Researcher: The target is a HIT domain-containing protein from Ogataea: MSFRYVFAKYLKDPQSCPGLLFEDENVLIIEDMYPKSLVHYLIIPKENTSKTPQEAFKDEQFIAKIQKYVDKASEMVLSKWSASYETPISKQNIIVCCHSVPSLANLHIHVMTDDLCSNRLKNKKHYNSFATPFAIKWTEFPLAADDPRHSPEHCNLLLKGDLIHNGINYRSSFRRLRQELDRKRDTIVTNRKRRAAQDEESGRKKANTLTSPPH

The starting binder is a nanobody: QVQLVETGGGLVQAGGSLRLSCVASGGTSSIFSIGWFRQAPGKERDFVAGIASSTGVTYYQDSVKGRFTISRDNAKNTVYLQMNSLKPEDTAVYYCKATNLIGRNNSRRIDVWGRGTLVTVSS

Predicted structure:
């Protein structure tokens, strides 16, 4: 069985998933093995597992059923970020999306921070799969019948478009874009270390105060 | 702020051809897709053909594939629908529609419609 079907293994045996974060009768929520942002989770529904996002999310009852897990995973992403980094973010910095032409077979929803600066983001295709309409945002479902993202030809051409980041057109130069993403990543990670050290110091002082002898 | 004007409708015999034009004006740079719909008497408005603005990819409802061709002229901000081998079932008011994606991460869809042009195919 090829890597294309890796989620089928996790659906059959959730405890075999190395990054399992949550499981119930309806979904798995896992860490993405190859995160493209600093925090990147997946929701894998246990229903409609072989359908495309366009097919599965025509069903408004299914959208409503999954919505609570989108909310849950979004809060989990925010909590992970707040524990890890000093740079503040909000729900507006969370991308919730499906790829219009997924590379993996089983239905899954990306829930991730919008930084796209992970060192696992390695090429133009990775970047454009999240930074263009190739990523169908959760709030866009169900797609209208005339939406060009029903066409795999259109969607695959989106991946080949110019690299645009913060209004700057990098054309096809992923190297130049990666340098900017690395600068962004280094800034966020440097703040993480400083905040984590401050939190450890505060926790240590609070613990010492609480354990002061009752005299 | 996008405005759409359809032209080219009329009466044509079955087996004939007709070319519709949709001229877009106003803020056209944000258009995500543009296309044609049709509404026969007593029926809902149905998708016919579309073209994605960024990629130029065309797509069609199955019932018109091979007979209808959508194309565009960006210099004139015009989208065309060439209709060949027309059938009485093609009789409808034809509408041009432009879709913009706006808001944070292009999460909102705004549709703009033209006023329509009548196509009548006689048997």
């Amino acid at each position: 069985m090829s890597f294309r079907y890796v989620f089928a293994k996790y659906l059959k045996d959730p405890q075999s998933c190395p990054g399992l974060l949550f499981e119930d009768e309806n979904v798995l929520i896992i860490e993405d093995m190859y995160p493209k942002s600093l925090v990147h989770y997946l929701i894998i529904p246990k229903e409609n597992t072989s359908k495309t996002p366009q097919e599965a999310f025509k069903d408004e009852q299914f959208i409503a059923k999954i919505q609570k897990y989108v909310d849950k995973a979004s809060e989990m992403v925010l909590s992970k970020w707040s524990a890890s980094y000093e740079t503040p973010i909000s729900k507006q910095n969370i991308i919730v999306c499906c790829h219009s032409v997924p590379s993996l077979a089983n239905l899954h929803i990306h829930v991730m921070t919008d930084d796209l600066c992970s060192n696992r983001l390695k090429n133009k295709k990775h970047y454009n799969s999240f930074a263009t309409p190739f990523a169908i945002k959760w709030t866009e479902f169900p797609l209208a019948a005339d939406d060009p993202r029903h066409s795999p030809e259109h969607c695959n051409l989106l991946l080949k478009g110019d690299l645009i980041h913060n209004g700057i057109n990098y054309r096809s130069s992923f190297r130049r874009l990666r340098q900017e993403l690395d600068r962004k990543r280094d800034t966020i990670v440097t703040n993480r270390k400083r905040r984590a050290a401050q939190d450890e110091e505060s926790g240590r002082k609070k613990a010492n105060t609480l354990t002061s002898p009752p005299h | 702020q996008v405005q759409l004007v359809e032209t080219g409708g009329g009466l044509v015999q079955a087996g004939g051809s007709l070319r519709l034009s949709c001229v877009a004006s106003g803020g056209t740079s944000s258009i995500f897709s543009i296309g044609w719909f049709r509404q026969a008497p007593g029926k809902e408005r149905d998708f016919v053909a579309g073209i994605a603005s960024s990629t130029g990819v065309t797509y069609y409802q199955d019932s018109v594939k091979g007979r209808f061709t959508i194309s565009r002229d960006n210099a004139k901000n015009t989208v065309y629908l060439q209709m060949n081998s027309l059938k009485p079932e093609d009789t409808a008011v034809y509408y041009c529609k432009a879709t913009n994606l706006i808001g944070r991460n292009n999460s909102r869809r705004i549709d703009v419609w033209g006023r329509g042009t009548l196509v009548t195919v006689s048997s």

How does it sit?

Modeller: All structures and binding outcomes here are computed, not measured. Numbering is sequential along each chain, not by an antibody scheme. The binder's Phe37, Phe47, Tyr59, Lys97 and Arg109 surround target loop residue Asp146, the last two forming salt bridges. Its Phe32, Ser33 and Ala52 cover target Pro148, while Thr55 and Val57 in CDR2 meet the target helix at His154.

Researcher: True or false: with Ser53 to Val and Arg109 to Ser, the nanobody binds less well.

Modeller: False; predicted binding is about the same. Position 53 makes no stable contact either way. Ser109 loses the salt bridges to target Asp146 and Asp147, suggesting they are dispensable here. The start remains the parent sequence, our best so far.

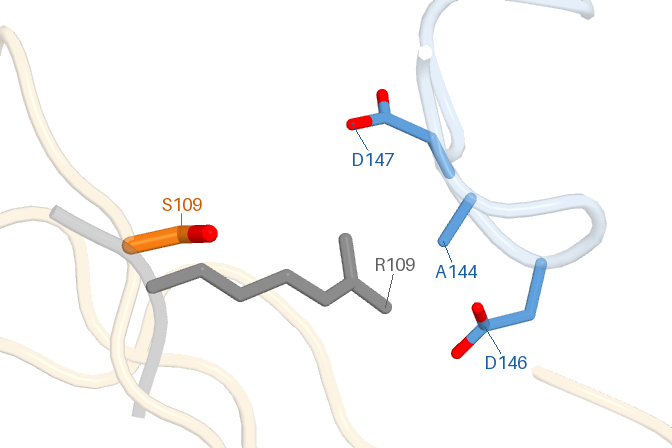
Arg109 to Ser, with the old side chain gray, the new one orange, and target Ala144, Asp146 and Asp147 blue. Each close-up shows one of several predicted models, with close polar atoms joined by dashes; only those that persist from model to model count as bonds in the text.

Researcher: If we introduce Arg104 to Lys and Ser107 to Pro in CDR3, should we expect improvement?

Modeller: Yes, improvement is expected, and both carry forward. The pose shifts: position 104 moves from target Gln92 to Pro142 and Ala144, and 107 stops grazing target Thr139 and Glu140. Binder Asn105 gains a hydrogen bond to Thr139's backbone. Proline may stiffen the loop, but either mutation could be responsible.

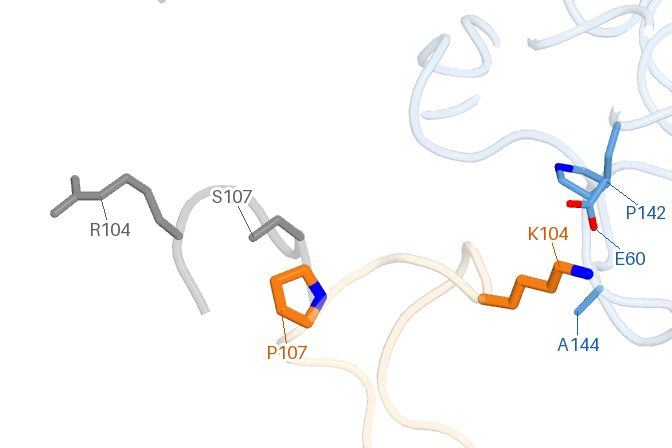
Arg104 to Lys and Ser107 to Pro, the old binder overlaid on the new pose, with target Glu60, Pro142 and Ala144.

Researcher: Is Tyr59 to His with Ile102 to Leu neutral for binding?

Modeller: No, it is predicted to be detrimental. His59 keeps the hydrogen bond to target Asp146's backbone but loses packing against Asp146 and Asp147. In CDR3, Leu102 loses isoleucine's contacts with target Pro133, Pro148 and Arg149. Either loss could matter.

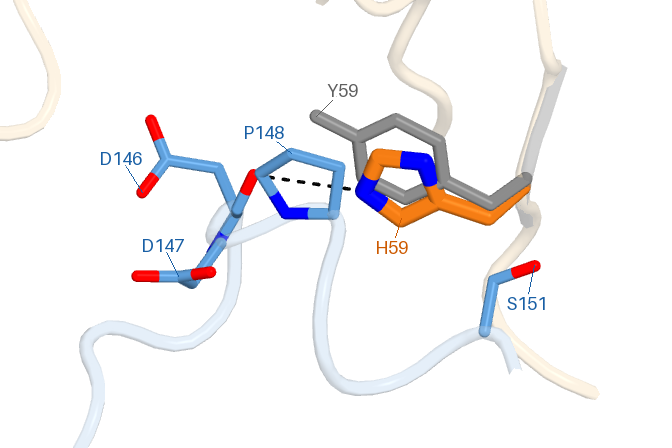
Tyr59 to His, with target Asp146, Asp147, Pro148 and Ser151.

Researcher: Does the variant with Thr55 to Ile and Ile102 to Leu retain less affinity than the parent sequence?

Modeller: Yes, far less is predicted. It cannot be placed reliably, so its contacts are unknown. Isoleucine lacks the hydroxyl that presumably lets Thr55 hydrogen-bond to target His154, though Leu102 may share the blame.

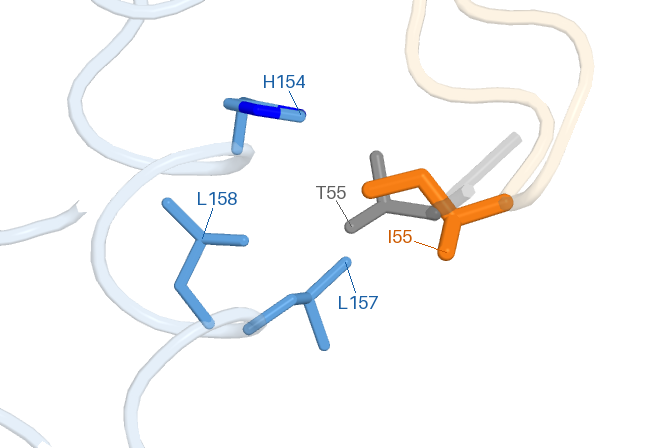
Thr55 to Ile, with target His154, Leu157 and Leu158.

Researcher: True or false: Asn100 to Leu with Asn105 to Tyr weakens binding.

Modeller: False; predicted binding improves, and both join the parent sequence. Position 105 trades its hydrogen bond to target Thr139 for packing against Ile95 and Asp114, a surface its broad ring may suit. The pose shifts, restoring binder Phe32's contacts with target Pro133 and Arg149, lost in the earlier shift. Position 100 has no lasting contact either way but could act indirectly.

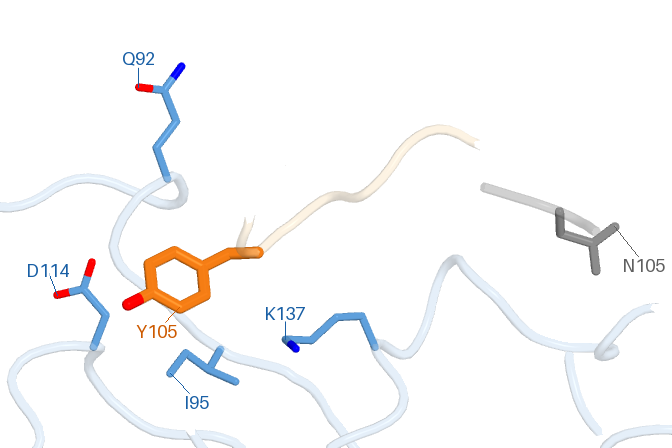
Asn105 to Tyr, the old binder overlaid on the new pose, with target Gln92, Ile95, Asp114 and Lys137.

Researcher: Should we expect improvement from Tyr105 to Arg and Asn106 to Pro?

Modeller: No, expect a large decline. Arg105 leaves target Ile95 and Asp114, and Pro106 loses a faint contact with target Thr139. Losing the ring probably hurts, and proline may distort the loop.

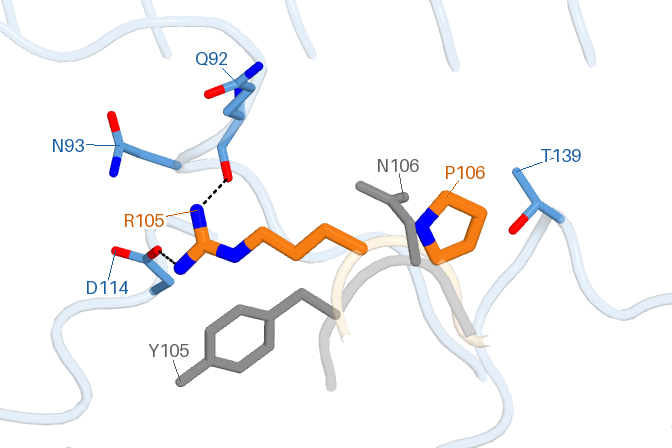
Tyr105 to Arg and Asn106 to Pro, the old binder overlaid on the new pose, with target Gln92, Asn93, Asp114 and Thr139.

Researcher: Is Phe32 to His with Thr55 to Ser a neutral change?

Modeller: No, it is predicted to be strongly detrimental. In CDR1, His32 still meets target Pro133 and Pro148 but loses Arg149. Ser55 keeps the hydrogen bond to target His154 but, lacking threonine's methyl, misses Leu158. Both are more polar, suggesting nonpolar packing matters at one or both sites.

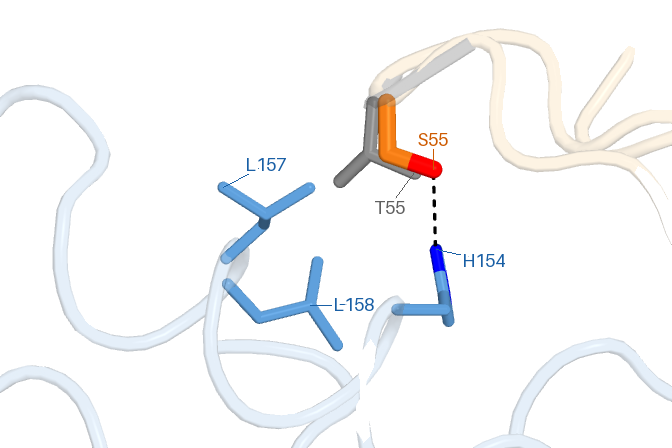
Thr55 to Ser, with target His154, Leu157 and Leu158.

Researcher: Does Tyr59 to His with Tyr105 to Phe leave less affinity?

Modeller: Yes, modelled affinity falls. Phe105 still rests against target Ile95 and Asp114, whereas His59 loses its hold on target Asp146, Asp147 and Pro148. That points to position 59, though this round does not isolate it.

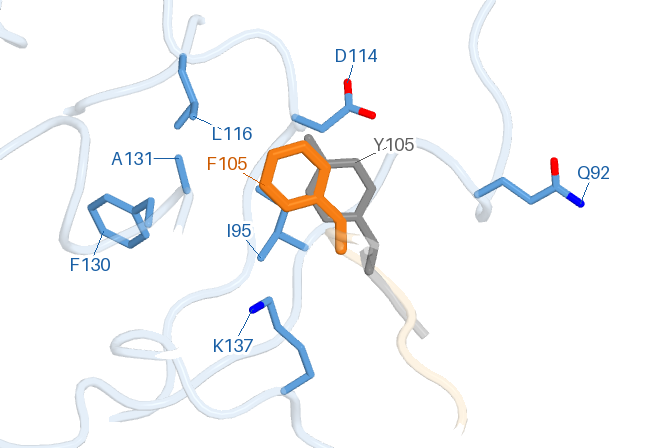
Tyr105 to Phe, with target residues including Ile95 and Asp114.

Researcher: True or false: with Ala52 to Trp and Lys104 to Glu, it no longer binds as well as the parent sequence.

Modeller: True, it is predicted to bind less well. Trp52 leaves target His154 and reaches Pro133, Arg149 and Leu158. Position 104 swaps a light touch on target Lys137 for a hydrogen bond to Gln92. But the pose shifts, and binder Phe32 and Ser33 lose target Pro148, perhaps crowded out by tryptophan.

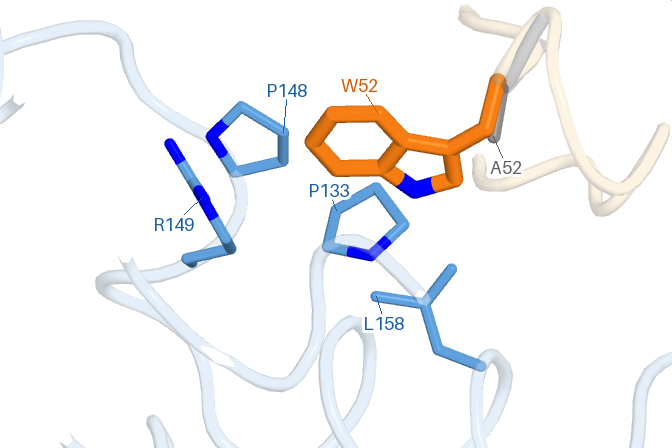
Ala52 to Trp, the old binder overlaid on the new pose, with target Pro133, Pro148, Arg149 and Leu158.

Researcher: Would Phe32 to Ile and Lys97 to Tyr improve the binder?

Modeller: No, expect a steep decline. No dependable binding arrangement emerges. The mutations remove the ring lying against target Pro133, Pro148 and Arg149 and the charge paired with target Asp146, both plausible anchors.

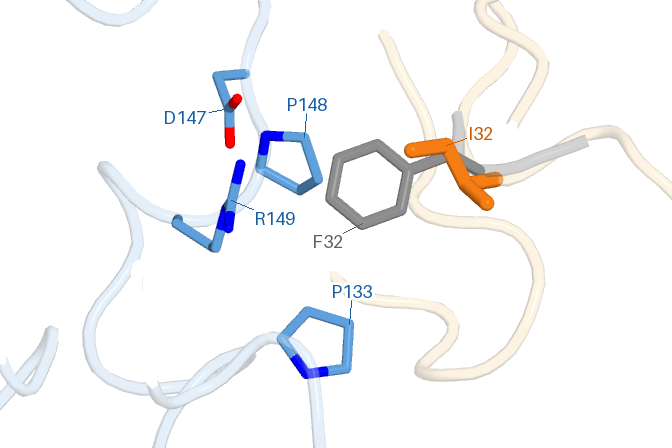
Phe32 to Ile, the variant overlaid on the earlier pose, with target Pro133, Asp147, Pro148 and Arg149.

Researcher: Is Thr99 to Val with Asn106 to His neutral?

Modeller: No, it is predicted to be beneficial, and both carry forward. Asn106 only grazes target Thr139, whereas His106 lies against target Gln92 and hydrogen-bonds to the backbones of Gln92 and Ile94. Its ring, able to donate and accept hydrogen bonds, seems the likelier contributor, since position 99 merely brushes target Asp146 either way.

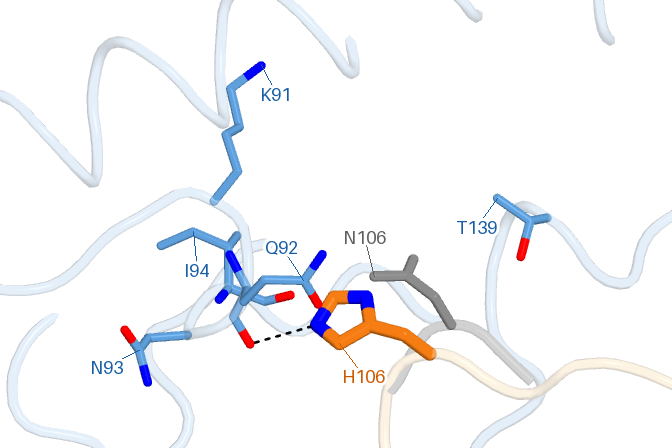
Asn106 to His, with target Lys91, Gln92, Asn93, Ile94 and Thr139.

Researcher: Does the variant with Tyr105 to Lys and Arg109 to His retain less affinity?

Modeller: Yes, less is predicted. Lys105 gains a salt bridge to target Asp114 but loses Ile95. Position 109 trades its bridge to target Asp146 for a hydrogen bond to Glu140, and binder His106 loses its bond to target Ile94. The new charge pair apparently cannot compensate.

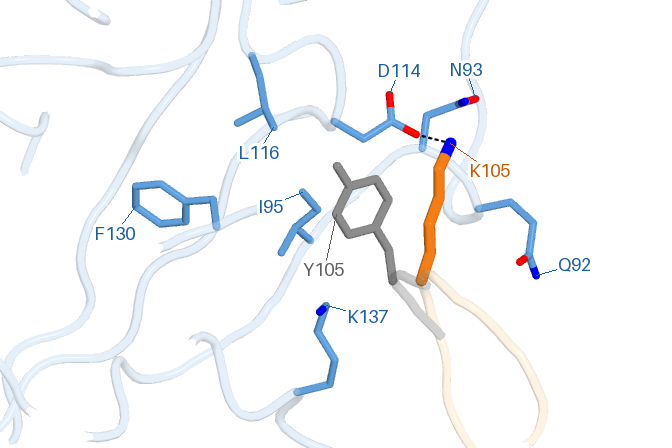
Tyr105 to Lys, with target residues including Ile95 and Asp114.

Researcher: True or false: Val99 to Thr with His106 to Ser weakens binding.

Modeller: True, computed binding is weaker. Position 99 still only brushes target Asp146. Ser106 sits against target Thr139, perhaps too short for histidine's bonds to target Gln92 and Ile94. Again, the two positions change together.

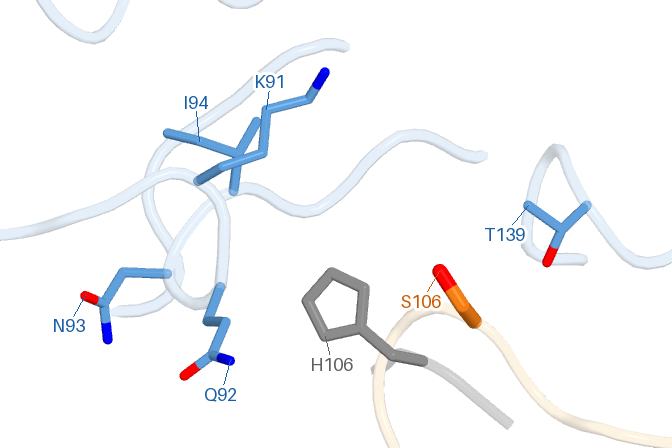
His106 to Ser, with target Lys91, Gln92, Asn93, Ile94 and Thr139.

Researcher: If we introduce Ala52 to Leu and Tyr59 to Ser, should binding improve?

Modeller: No, expect a large drop. The variant's placement is uncertain, so I can only infer why. Serine probably cannot reach target Asp146 as tyrosine does, and leucine may crowd alanine's place beside target Pro148 and His154.

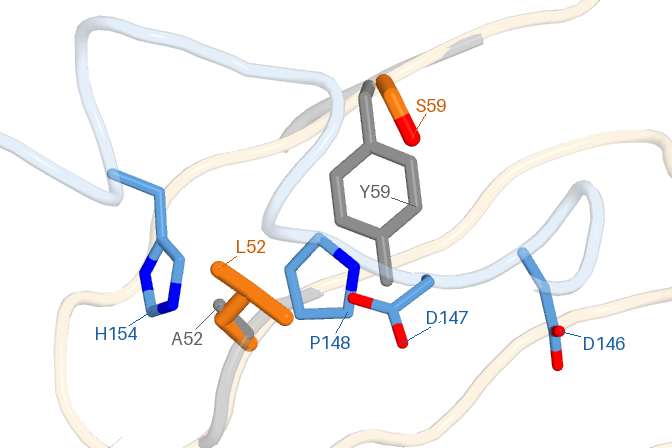
Tyr59 to Ser and Ala52 to Leu, the variant overlaid on the earlier pose, with target Asp146, Asp147, Pro148 and His154.

Researcher: Is Tyr59 to Trp with Tyr105 to Ser neutral for binding?

Modeller: No, it is modelled as highly detrimental. Trp59 covers target Asp146 through Pro148 but loses tyrosine's hydrogen bond to the backbone. Ser105 only skims target Ile95 and Asp114. Both losses may contribute.

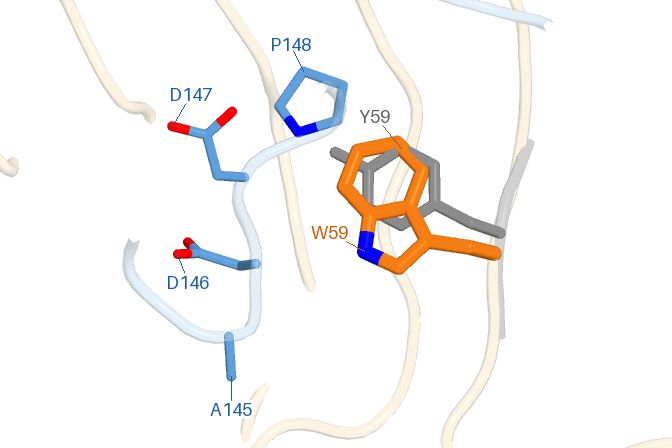
Tyr59 to Trp, with target Ala145, Asp146, Asp147 and Pro148.

Researcher: Which design is best overall?

Modeller: The one carrying Thr99 to Val, Asn100 to Leu, Arg104 to Lys, Asn105 to Tyr, Asn106 to His and Ser107 to Pro, all in CDR3. Its interface is confidently modelled, and it is predicted to bind far better than the start: QVQLVETGGGLVQAGGSLRLSCVASGGTSSIFSIGWFRQAPGKERDFVAGIASSTGVTYYQDSVKGRFTISRDNAKNTVYLQMNSLKPEDTAVYYCKAVLLIGKYHPRRIDVWGRGTLVTVSS

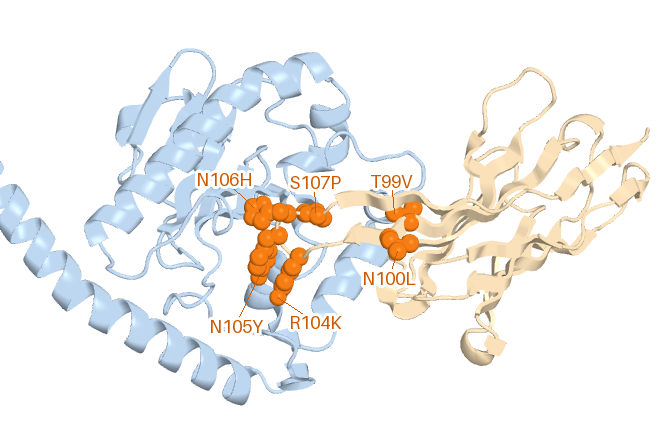
The final complex, target pale blue and binder pale orange, with side chains that differ from the start as orange spheres.

Researcher: What does this target want from a binder?

Modeller: The predictions favor holding target Asp146 with the binder's Tyr59 hydroxyl and a positive Lys97. They favor an aromatic Phe32 against target Pro133, Pro148 and Arg149, a small Ala52 nearby, and Thr55 offering both hydroxyl and methyl to the target's His154 helix. CDR3 extends the interface with an aromatic ring at 105 against target Ile95 and Asp114, and histidine at 106 bonding to the target backbone at Gln92 and Ile94.

They disfavor bulk at binder position 52, replacing Phe32, Thr55 or Tyr59, and charged or small residues at 105. Because the mutations come in pairs, each single-position preference remains an inference.